Side-chain changes in a minibinder against a Campylobacter phage integrase domain protein

The target is a phage integrase central domain-containing protein from Campylobacter, and its sequence here may cover just one domain: MSIKEARDKKNEIKILLKTNESIREKEECDTSFRKIAEQYFLQRNDITKRTLNESIKRMENHCYPIIGDIPISNLKRSDILNVLEKIKLQKN

The starting design is a minibinder of 92 residues: SIEEEIKKYKEEFIILVQETEDDEELVEFFKEIFRELFEIVEEIIEEESSSGSSSDDDEKLEILRELFELLVPFFRIIRYFRKIKRMERKEQ

Predicted structure:
């Protein structure tokens, strides 16, 4: 085995290790804020359909564009405050 | 009537905290967010307008309602996630 072949093999192993890390990160991304919020709204049966739809629209308009794809376990106070500040600045 | 709406939302927050007493970590997290939200609300109220018209009060009420009506479901969604995570641990 040449030195070049050993170097190429090492790089292939590094790529495989990165793929495994990416798979684990993807599983955490499957628990995004949007995904949990959708599950929450599906199981909510104690409010009117009108109230439910208004809450969903607020999430679609204000939350999901900013935090919808953030894994909910990584969500920070600053992410939430950013959403609130943008609502405050919306005058139009 | 802005002051009456703020009092109503403070009372709703207190009820939400009482419903969530089993998760002290979440309660403390949202107490910090609510404190910062009330600072934003005070800035909105103290914003002086040259017009004392009811339409200016209506704009402030609309922003206030958007902020609070978003934050309550947001709290409930995170609480829902944390309940799911606790159930998954118990099933192990």
């Amino acid at each position: 085995m040449s030195i070049k072949e050993a170097r190429d093999k090492k790089n292939e192993i590094k790529i495989l290790l990165k793929t495994n890390e990416s798979i684990r990160e993807k599983e955490e991304c499957d628990t995004s804020f949007r995904k949990i919020a959708e599950q929450y709204f599906l199981q909510r049966n104690d409010i009117t359909k009108r109230t439910l739809n208004e809450s969903i629209k607020r999430m679609e308009n204000h939350c999901y564009p900013i935090i919808g794809d953030i894994p909910i376990s990584n969500l920070k106070r600053s992410d939430i405050l950013n959403v609130l500040e943008k609502i405050k600045l919306q005058k139009n | 009537s802005i002051e009456e709406e703020i009092k109503k939302y403070k009372e709703e927050f207190i009820i939400l905290v009482q419903e969530t007493e089993d998760d002290e970590e979440l309660v403390e997290f949202f107490k910090e967010i609510f404190r910062e939200l009330f600072e934003i609300v005070e800035e909105i109220i103290e914003e002086e307008s040259s017009s004392g018209s009811s339409s200016d009060d209506d704009e402030k009420l609309e922003i206030l309602r958007e902020l609070f009506e978003l934050l309550v479901p947001f709290f409930r969604i995170i609480r829902y996630f944390r309940k799911i995570k606790r159930m998954e641990r118990k099933e192990q």

The site is largely helical. Binder helix 2 lies along the target stretch from K76 to K88, which mixes basic side chains with the nonpolar I80, L81 and L84. Binder helix 3 runs from target I87, past R58 and M59, to a hydrophobic patch around F33, I36 and Y40. Every structure and binding outcome described here is computed rather than measured.

1. Our model suggests that F29Y leaves recognition of the target about the same. Binder F29 rests against target K76 and R77, and tyrosine keeps only the R77 contact, while binder I40 picks up target E85. The added hydroxyl brings no evident benefit, so the starting design is kept.

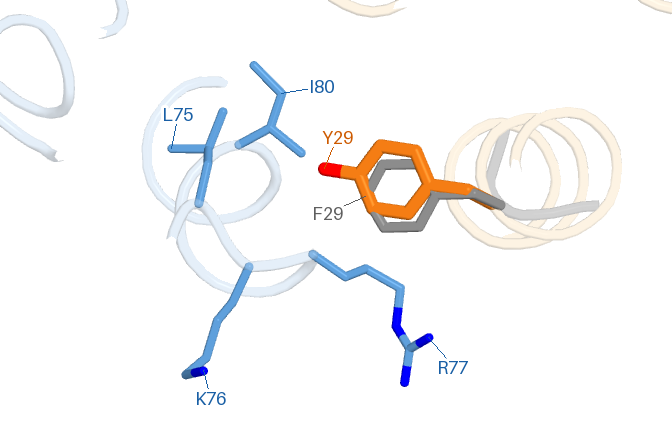
F29Y beside target K76 and R77, with the old side chain in gray, the new one in orange and target residues in blue. Each close-up shows one of several predicted models, with close polar atoms joined by dashes; the text follows the consensus of the predictions, so the two can differ.

2. In simulations of the complex, F29R/L70F/I77V is predicted to bind far less favorably than the best design so far. The mutant cannot be placed reliably, so its contacts are unknown. Arginine could be repelled by target K76 and R77, phenylalanine could crowd target M59 and H62, and valine could underfill the patch at target F33. Their effects cannot be separated, and none is kept.

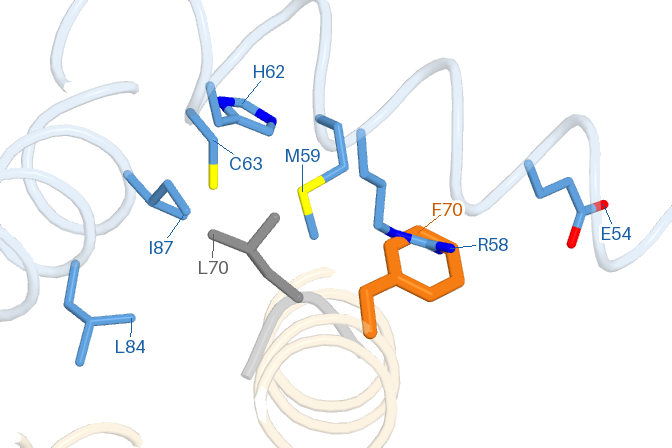
L70F near target R58, M59, H62 and C63, with the mutant laid onto the earlier design's pose.

3. For E69L, predicted binding is essentially unchanged. Both side chains lie against target R58, which suggests that the acidic group contributes little in this design. The binder keeps E69.

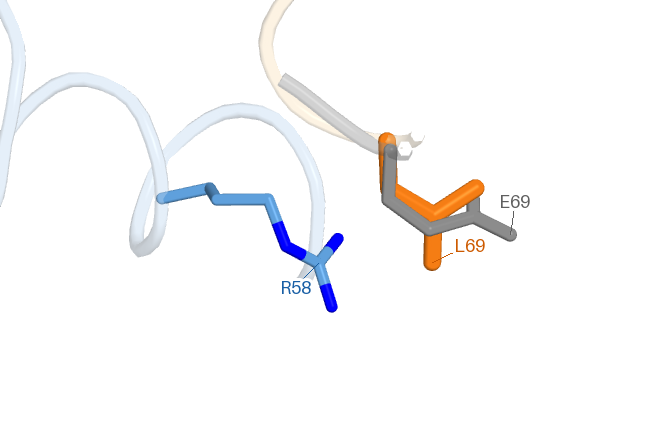
E69L beside target R58.

4. Carrying I63W/E69Q/L70W, the binder is expected to attach less firmly. Binder W63 forms a hydrogen bond to the backbone of target I87, and binder Q69 forms one to target R58. At binder position 70, however, tryptophan leaves target R58, M59 and H62 for I80, V83, L84 and I87, and binder I77 also loses target M59. That rearrangement may outweigh the new hydrogen bonds, though no single mutation can be blamed. The set is dropped.

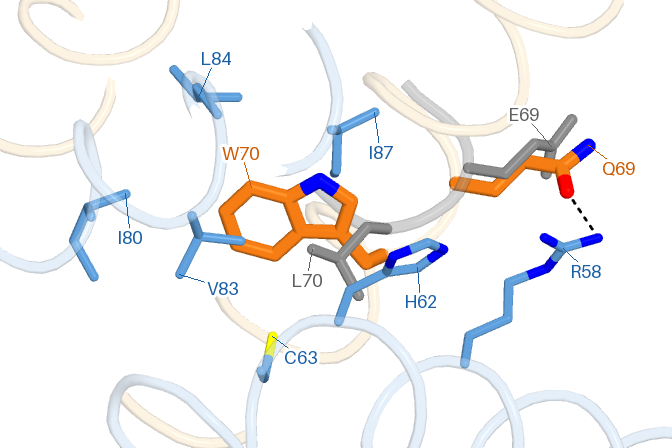
L70W and E69Q with target R58, H62, C63, L84 and I87.

5. After I33Q, the predicted affinity is far lower. Binder I33 sits against target I80, whereas glutamine only grazes target R77, I80 and L81. Binder E36 also loses target L81 and binder Y80 loses target I36, although binder E69 gains a salt bridge to target R58. A polar amide is probably a poor substitute for hydrocarbon on this nonpolar surface, and I33 stays.

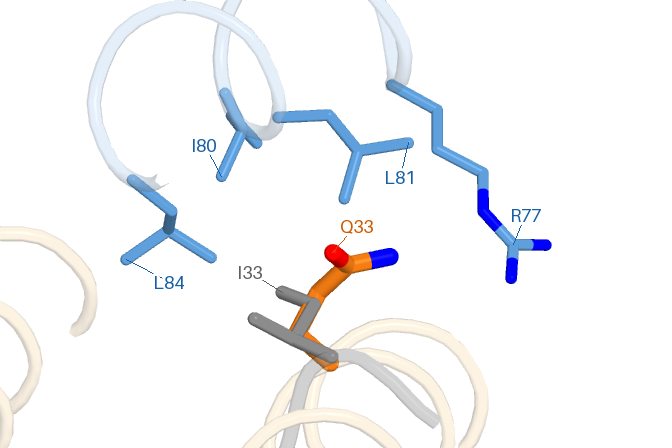
I33Q near target R77, I80, L81 and L84.

6. Under I84L, modelled binding is largely unaffected. Binder I84 has no lasting contact with the target, and leucine merely brushes target Q39. Elsewhere, binder E66 loses its hydrogen bond to target H62 at no apparent cost. Position 84 seems peripheral, and the mutation is not kept.

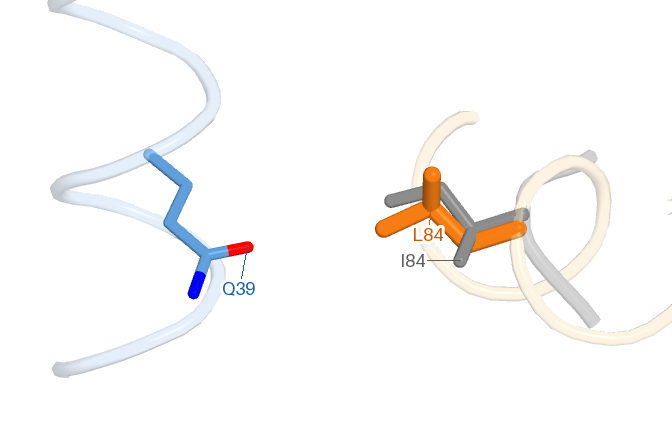
I84L beside target Q39.

7. Our model suggests that R76Y has little effect on recognition. Tyrosine preserves the contact with target Y40 and removes a positive charge near target R44. That should ease repulsion, but the salt bridge from binder E32 to target R77 disappears and binder F74 shifts its contacts, so the effects may cancel. The binder keeps R76.

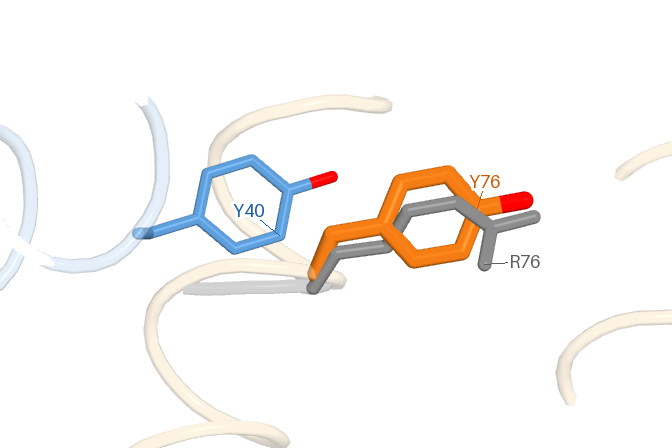
R76Y beside target Y40, with the old binder laid onto the new pose.

8. In simulations, P73D is predicted to bind more favorably than the best design so far. Proline touches target S55 and M59, while aspartate keeps M59 and forms a hydrogen bond to S55. The gain plausibly comes from giving that hydroxyl a partner, and perhaps from removing a proline from within a helix. Nearby, binder F74 trades target L75 for C63 and V83, and binder L70 loses target H62. P73D is carried forward.

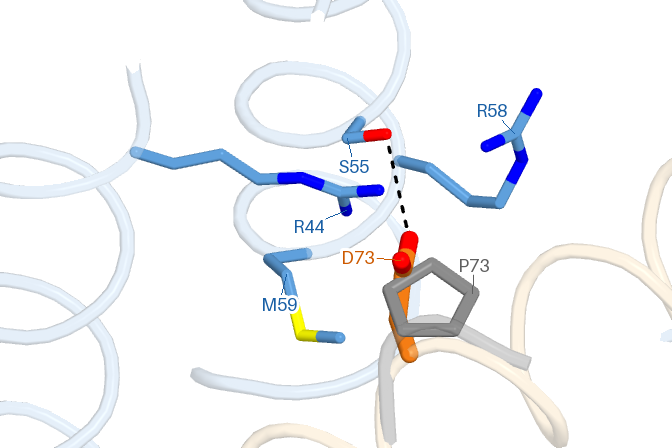
P73D among target R44, S55, R58 and M59.

9. For E43Y/Y80Q/K85S, predicted binding is weakened relative to the P73D design. Binder position 43 loses its salt bridge to target K88, and position 85 its faint contact with target E28. Binder Q80 keeps target Y40 and hydrogen bonds to target Q43, but misses target I36 and Q39, which the ring covered. Lost charge pairing and lost packing could both contribute, and the set is dropped.

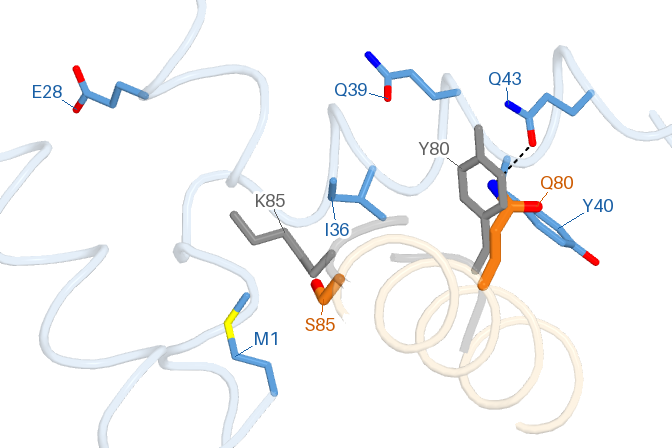
Y80Q and K85S with target E28, I36, Q39, Y40 and Q43.

10. Carrying F81Y, the binder is expected to attach about as firmly. Either ring lies against target I36 and I72, so the hydroxyl appears tolerated but unused. Elsewhere, binder R65 approaches the similarly charged target R58, and binder I44 loses target K88. The binder keeps F81.

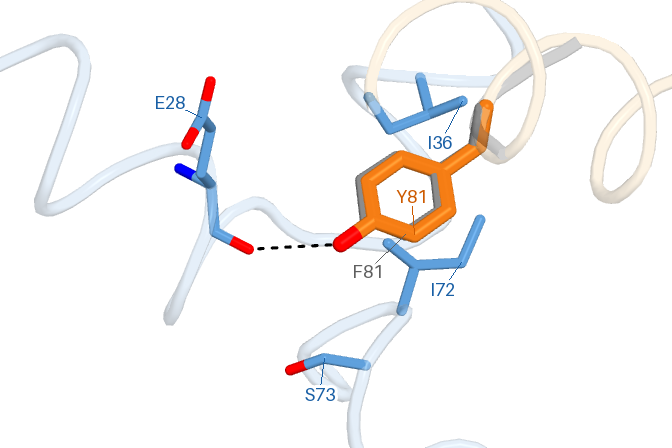
F81Y near target E28, I36, I72 and S73.

11. After D22E, the computed affinity is about the same. Binder position 22 lies in a loop, where neither acid makes a persistent contact with the target, so an extra methylene presumably has little to act on. D22 stays.

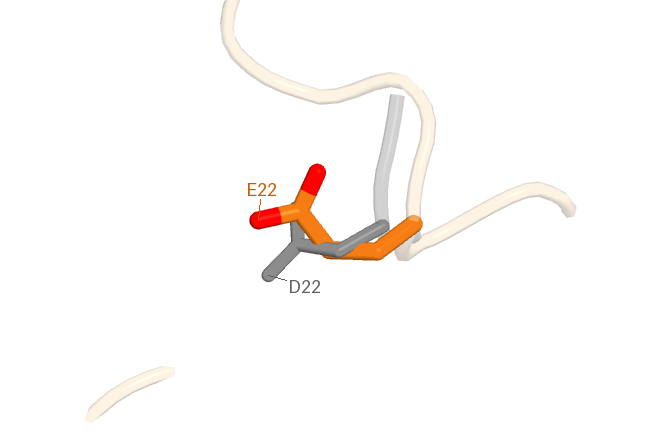
D22E, with the old binder laid onto the new pose and no target residue close enough to draw.

12. Under E66R, predicted binding is essentially unaffected. In the best design so far, binder E66 leans on target R58, whereas arginine lies against target H62 and I87. The long, flexible side chain may accommodate the charge reversal by finding other neighbors. The mutation is not kept.

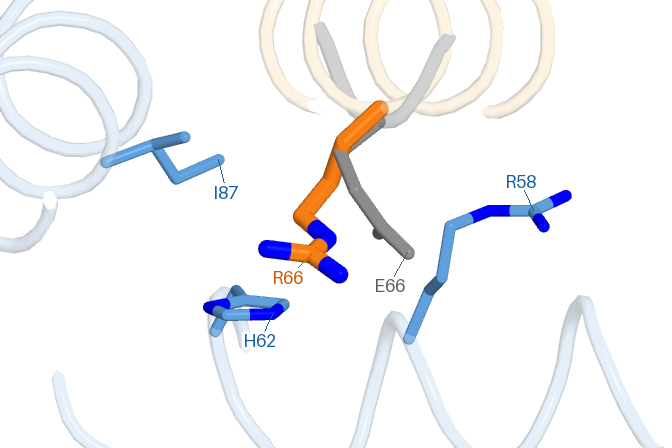
E66R among target R58, H62 and I87.

13. Our model suggests that R76L/I77N/F81V greatly hinders recognition. No dependable structure of the complex emerges, so we can reason only from the old contacts. Binder I77 nestles among target F33, A37, Y40, F41 and M59, an unpromising setting for polar asparagine. Valine may also fall short of target I36 and I72, and leucine may alter the contact with target Y40. The cause is not isolated, and the set is dropped.

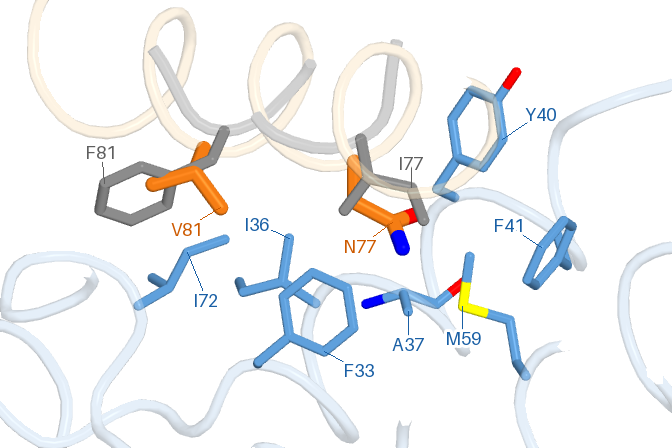
I77N and F81V near target F33, I36, Y40 and I72, with the mutant laid onto the earlier design's pose.

14. In simulations, I40M is predicted to bind more favorably than the best design so far. On binder helix 2, isoleucine contacts target E85 and K88, and methionine keeps both while reaching target L84. Its longer, unbranched chain probably covers nonpolar surface that isoleucine cannot reach. I40M is carried forward with P73D.

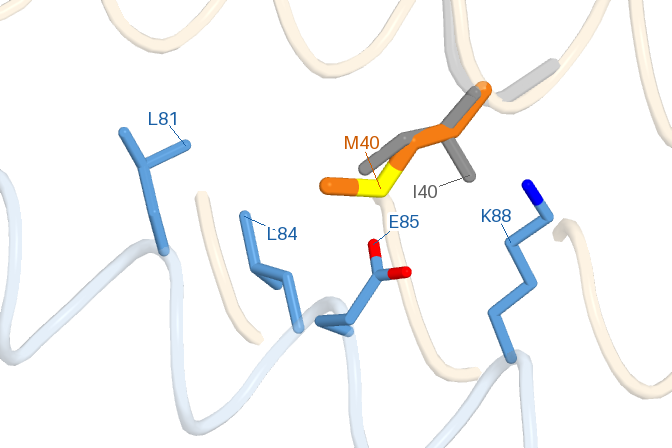
I40M beside target L81, L84, E85 and K88.

15. For L67I, the prediction is weaker binding than with I40M/P73D alone. Both isomers touch target L84 and I87, but binder M40 loses its new contact with target L84. Branching closer to the backbone may disturb how neighboring side chains fit around that leucine. The binder keeps L67.

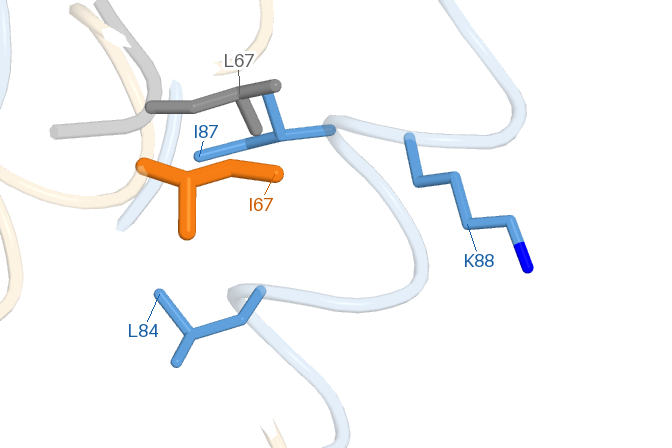
L67I beside target L84, I87 and K88.

16. Carrying F81Y, now in the I40M/P73D design, the binder is expected to attach with much the same firmness. The ring keeps target I36 and I72 but loses target S73, and binder R65 again nears target R58. As before, the hydroxyl seems to add nothing, and F81 stays.

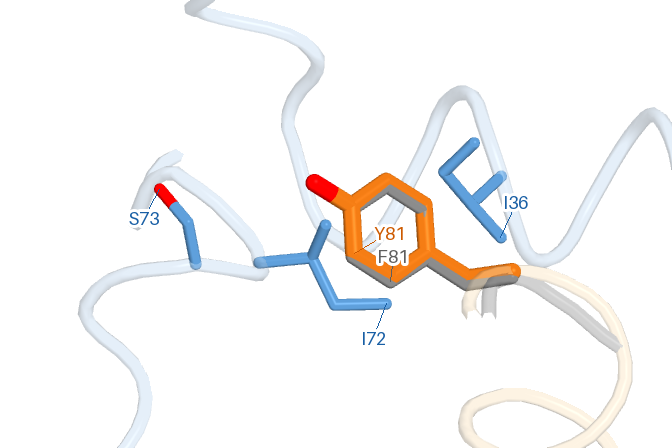
F81Y beside target I36, I72 and S73.

17. After I78V, the predicted affinity is about the same. Binder I78 only skims target I72, L75 and I80, and valine still skims the first two. With such loose contact, losing a methyl group probably costs little. The mutation is not kept.

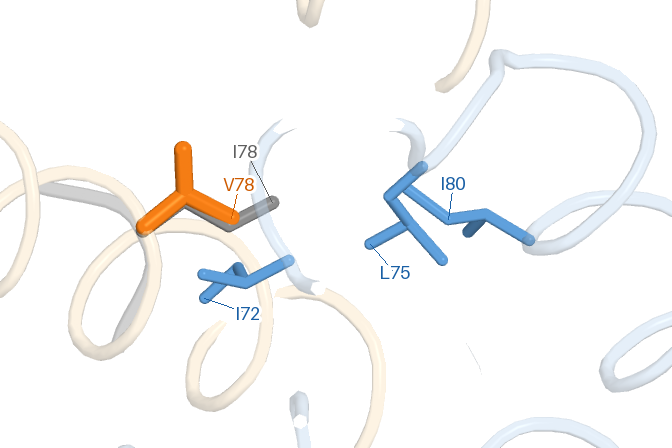
I78V near target I72, L75 and I80.

18. Under I44M/L70T/F74I, modelled binding is better. Binder M44 has only a light contact with target K88, and position 70 exchanges target R58 and M59 for I87. Binder I74 keeps target F33, C63 and I80 but gives up I67 and V83. Meanwhile, binder L37 gains target L84, binder I78 settles against target I72, and the salt bridge to target R58 passes from binder E66 to E69. Smaller side chains at 70 and 74 may let their neighbors sit closer, but no mutation can be credited alone. All three are carried forward.

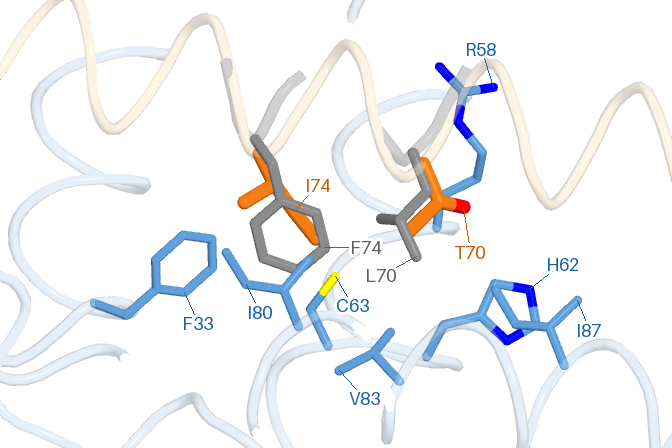
F74I and L70T among target F33, R58, C63, I80 and I87.

19. Our model suggests that I63F makes little difference to recognition. Binder I63 touches target K91, and phenylalanine adds target I87 and K88. The contacts do not explain why this broader coverage brings no gain. The binder keeps I63.

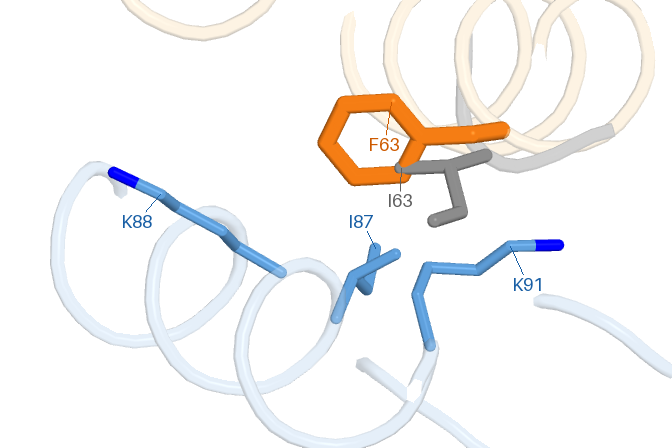
I63F beside target I87, K88 and K91.

The best design overall carries I40M/I44M/L70T/P73D/F74I and is predicted to bind far better than the starting design: SIEEEIKKYKEEFIILVQETEDDEELVEFFKEIFRELFEMVEEMIEEESSSGSSSDDDEKLEILRELFETLVDIFRIIRYFRKIKRMERKEQ

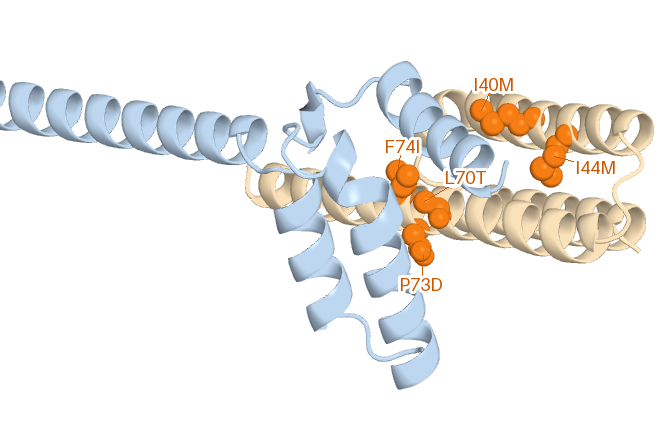
The final complex, with the target in pale blue, the binder in pale orange and side chains that differ from the start as orange spheres.

The predictions favor a closely fitted hydrophobic interface with a few well-placed polar partners. Binder I33 covers target I80, while binder M40 and L67, joined by L37 and L71, gather around target L84. Single mutations support a nonpolar side chain at 33, the reach of methionine at 40 and the shape of leucine at 67. Along helix 3, binder I77 and the rings of Y80 and F81 cover the patch around target F33, I36 and Y40, although the case for keeping these side chains rests on combined mutations.

Among polar residues, the predictions favor aspartate at binder position 73, which in the final design hydrogen bonds to target S55 and forms a salt bridge with target R58. That design also pairs binder E43, E69 and K85 with target K88, R58 and E28, respectively. The smaller binder residues T70 and I74 are favored as a set with M44.

The predictions disfavor glutamine at binder position 33 and isoleucine at 67. Less certainly, they argue against aromatic residues at 70, smaller or polar ones at 77, and giving up E43 and Y80 together. The single substitutions tried at binder positions 22, 29, 63, 66, 69, 76, 78, 81 and 84 make little predicted difference.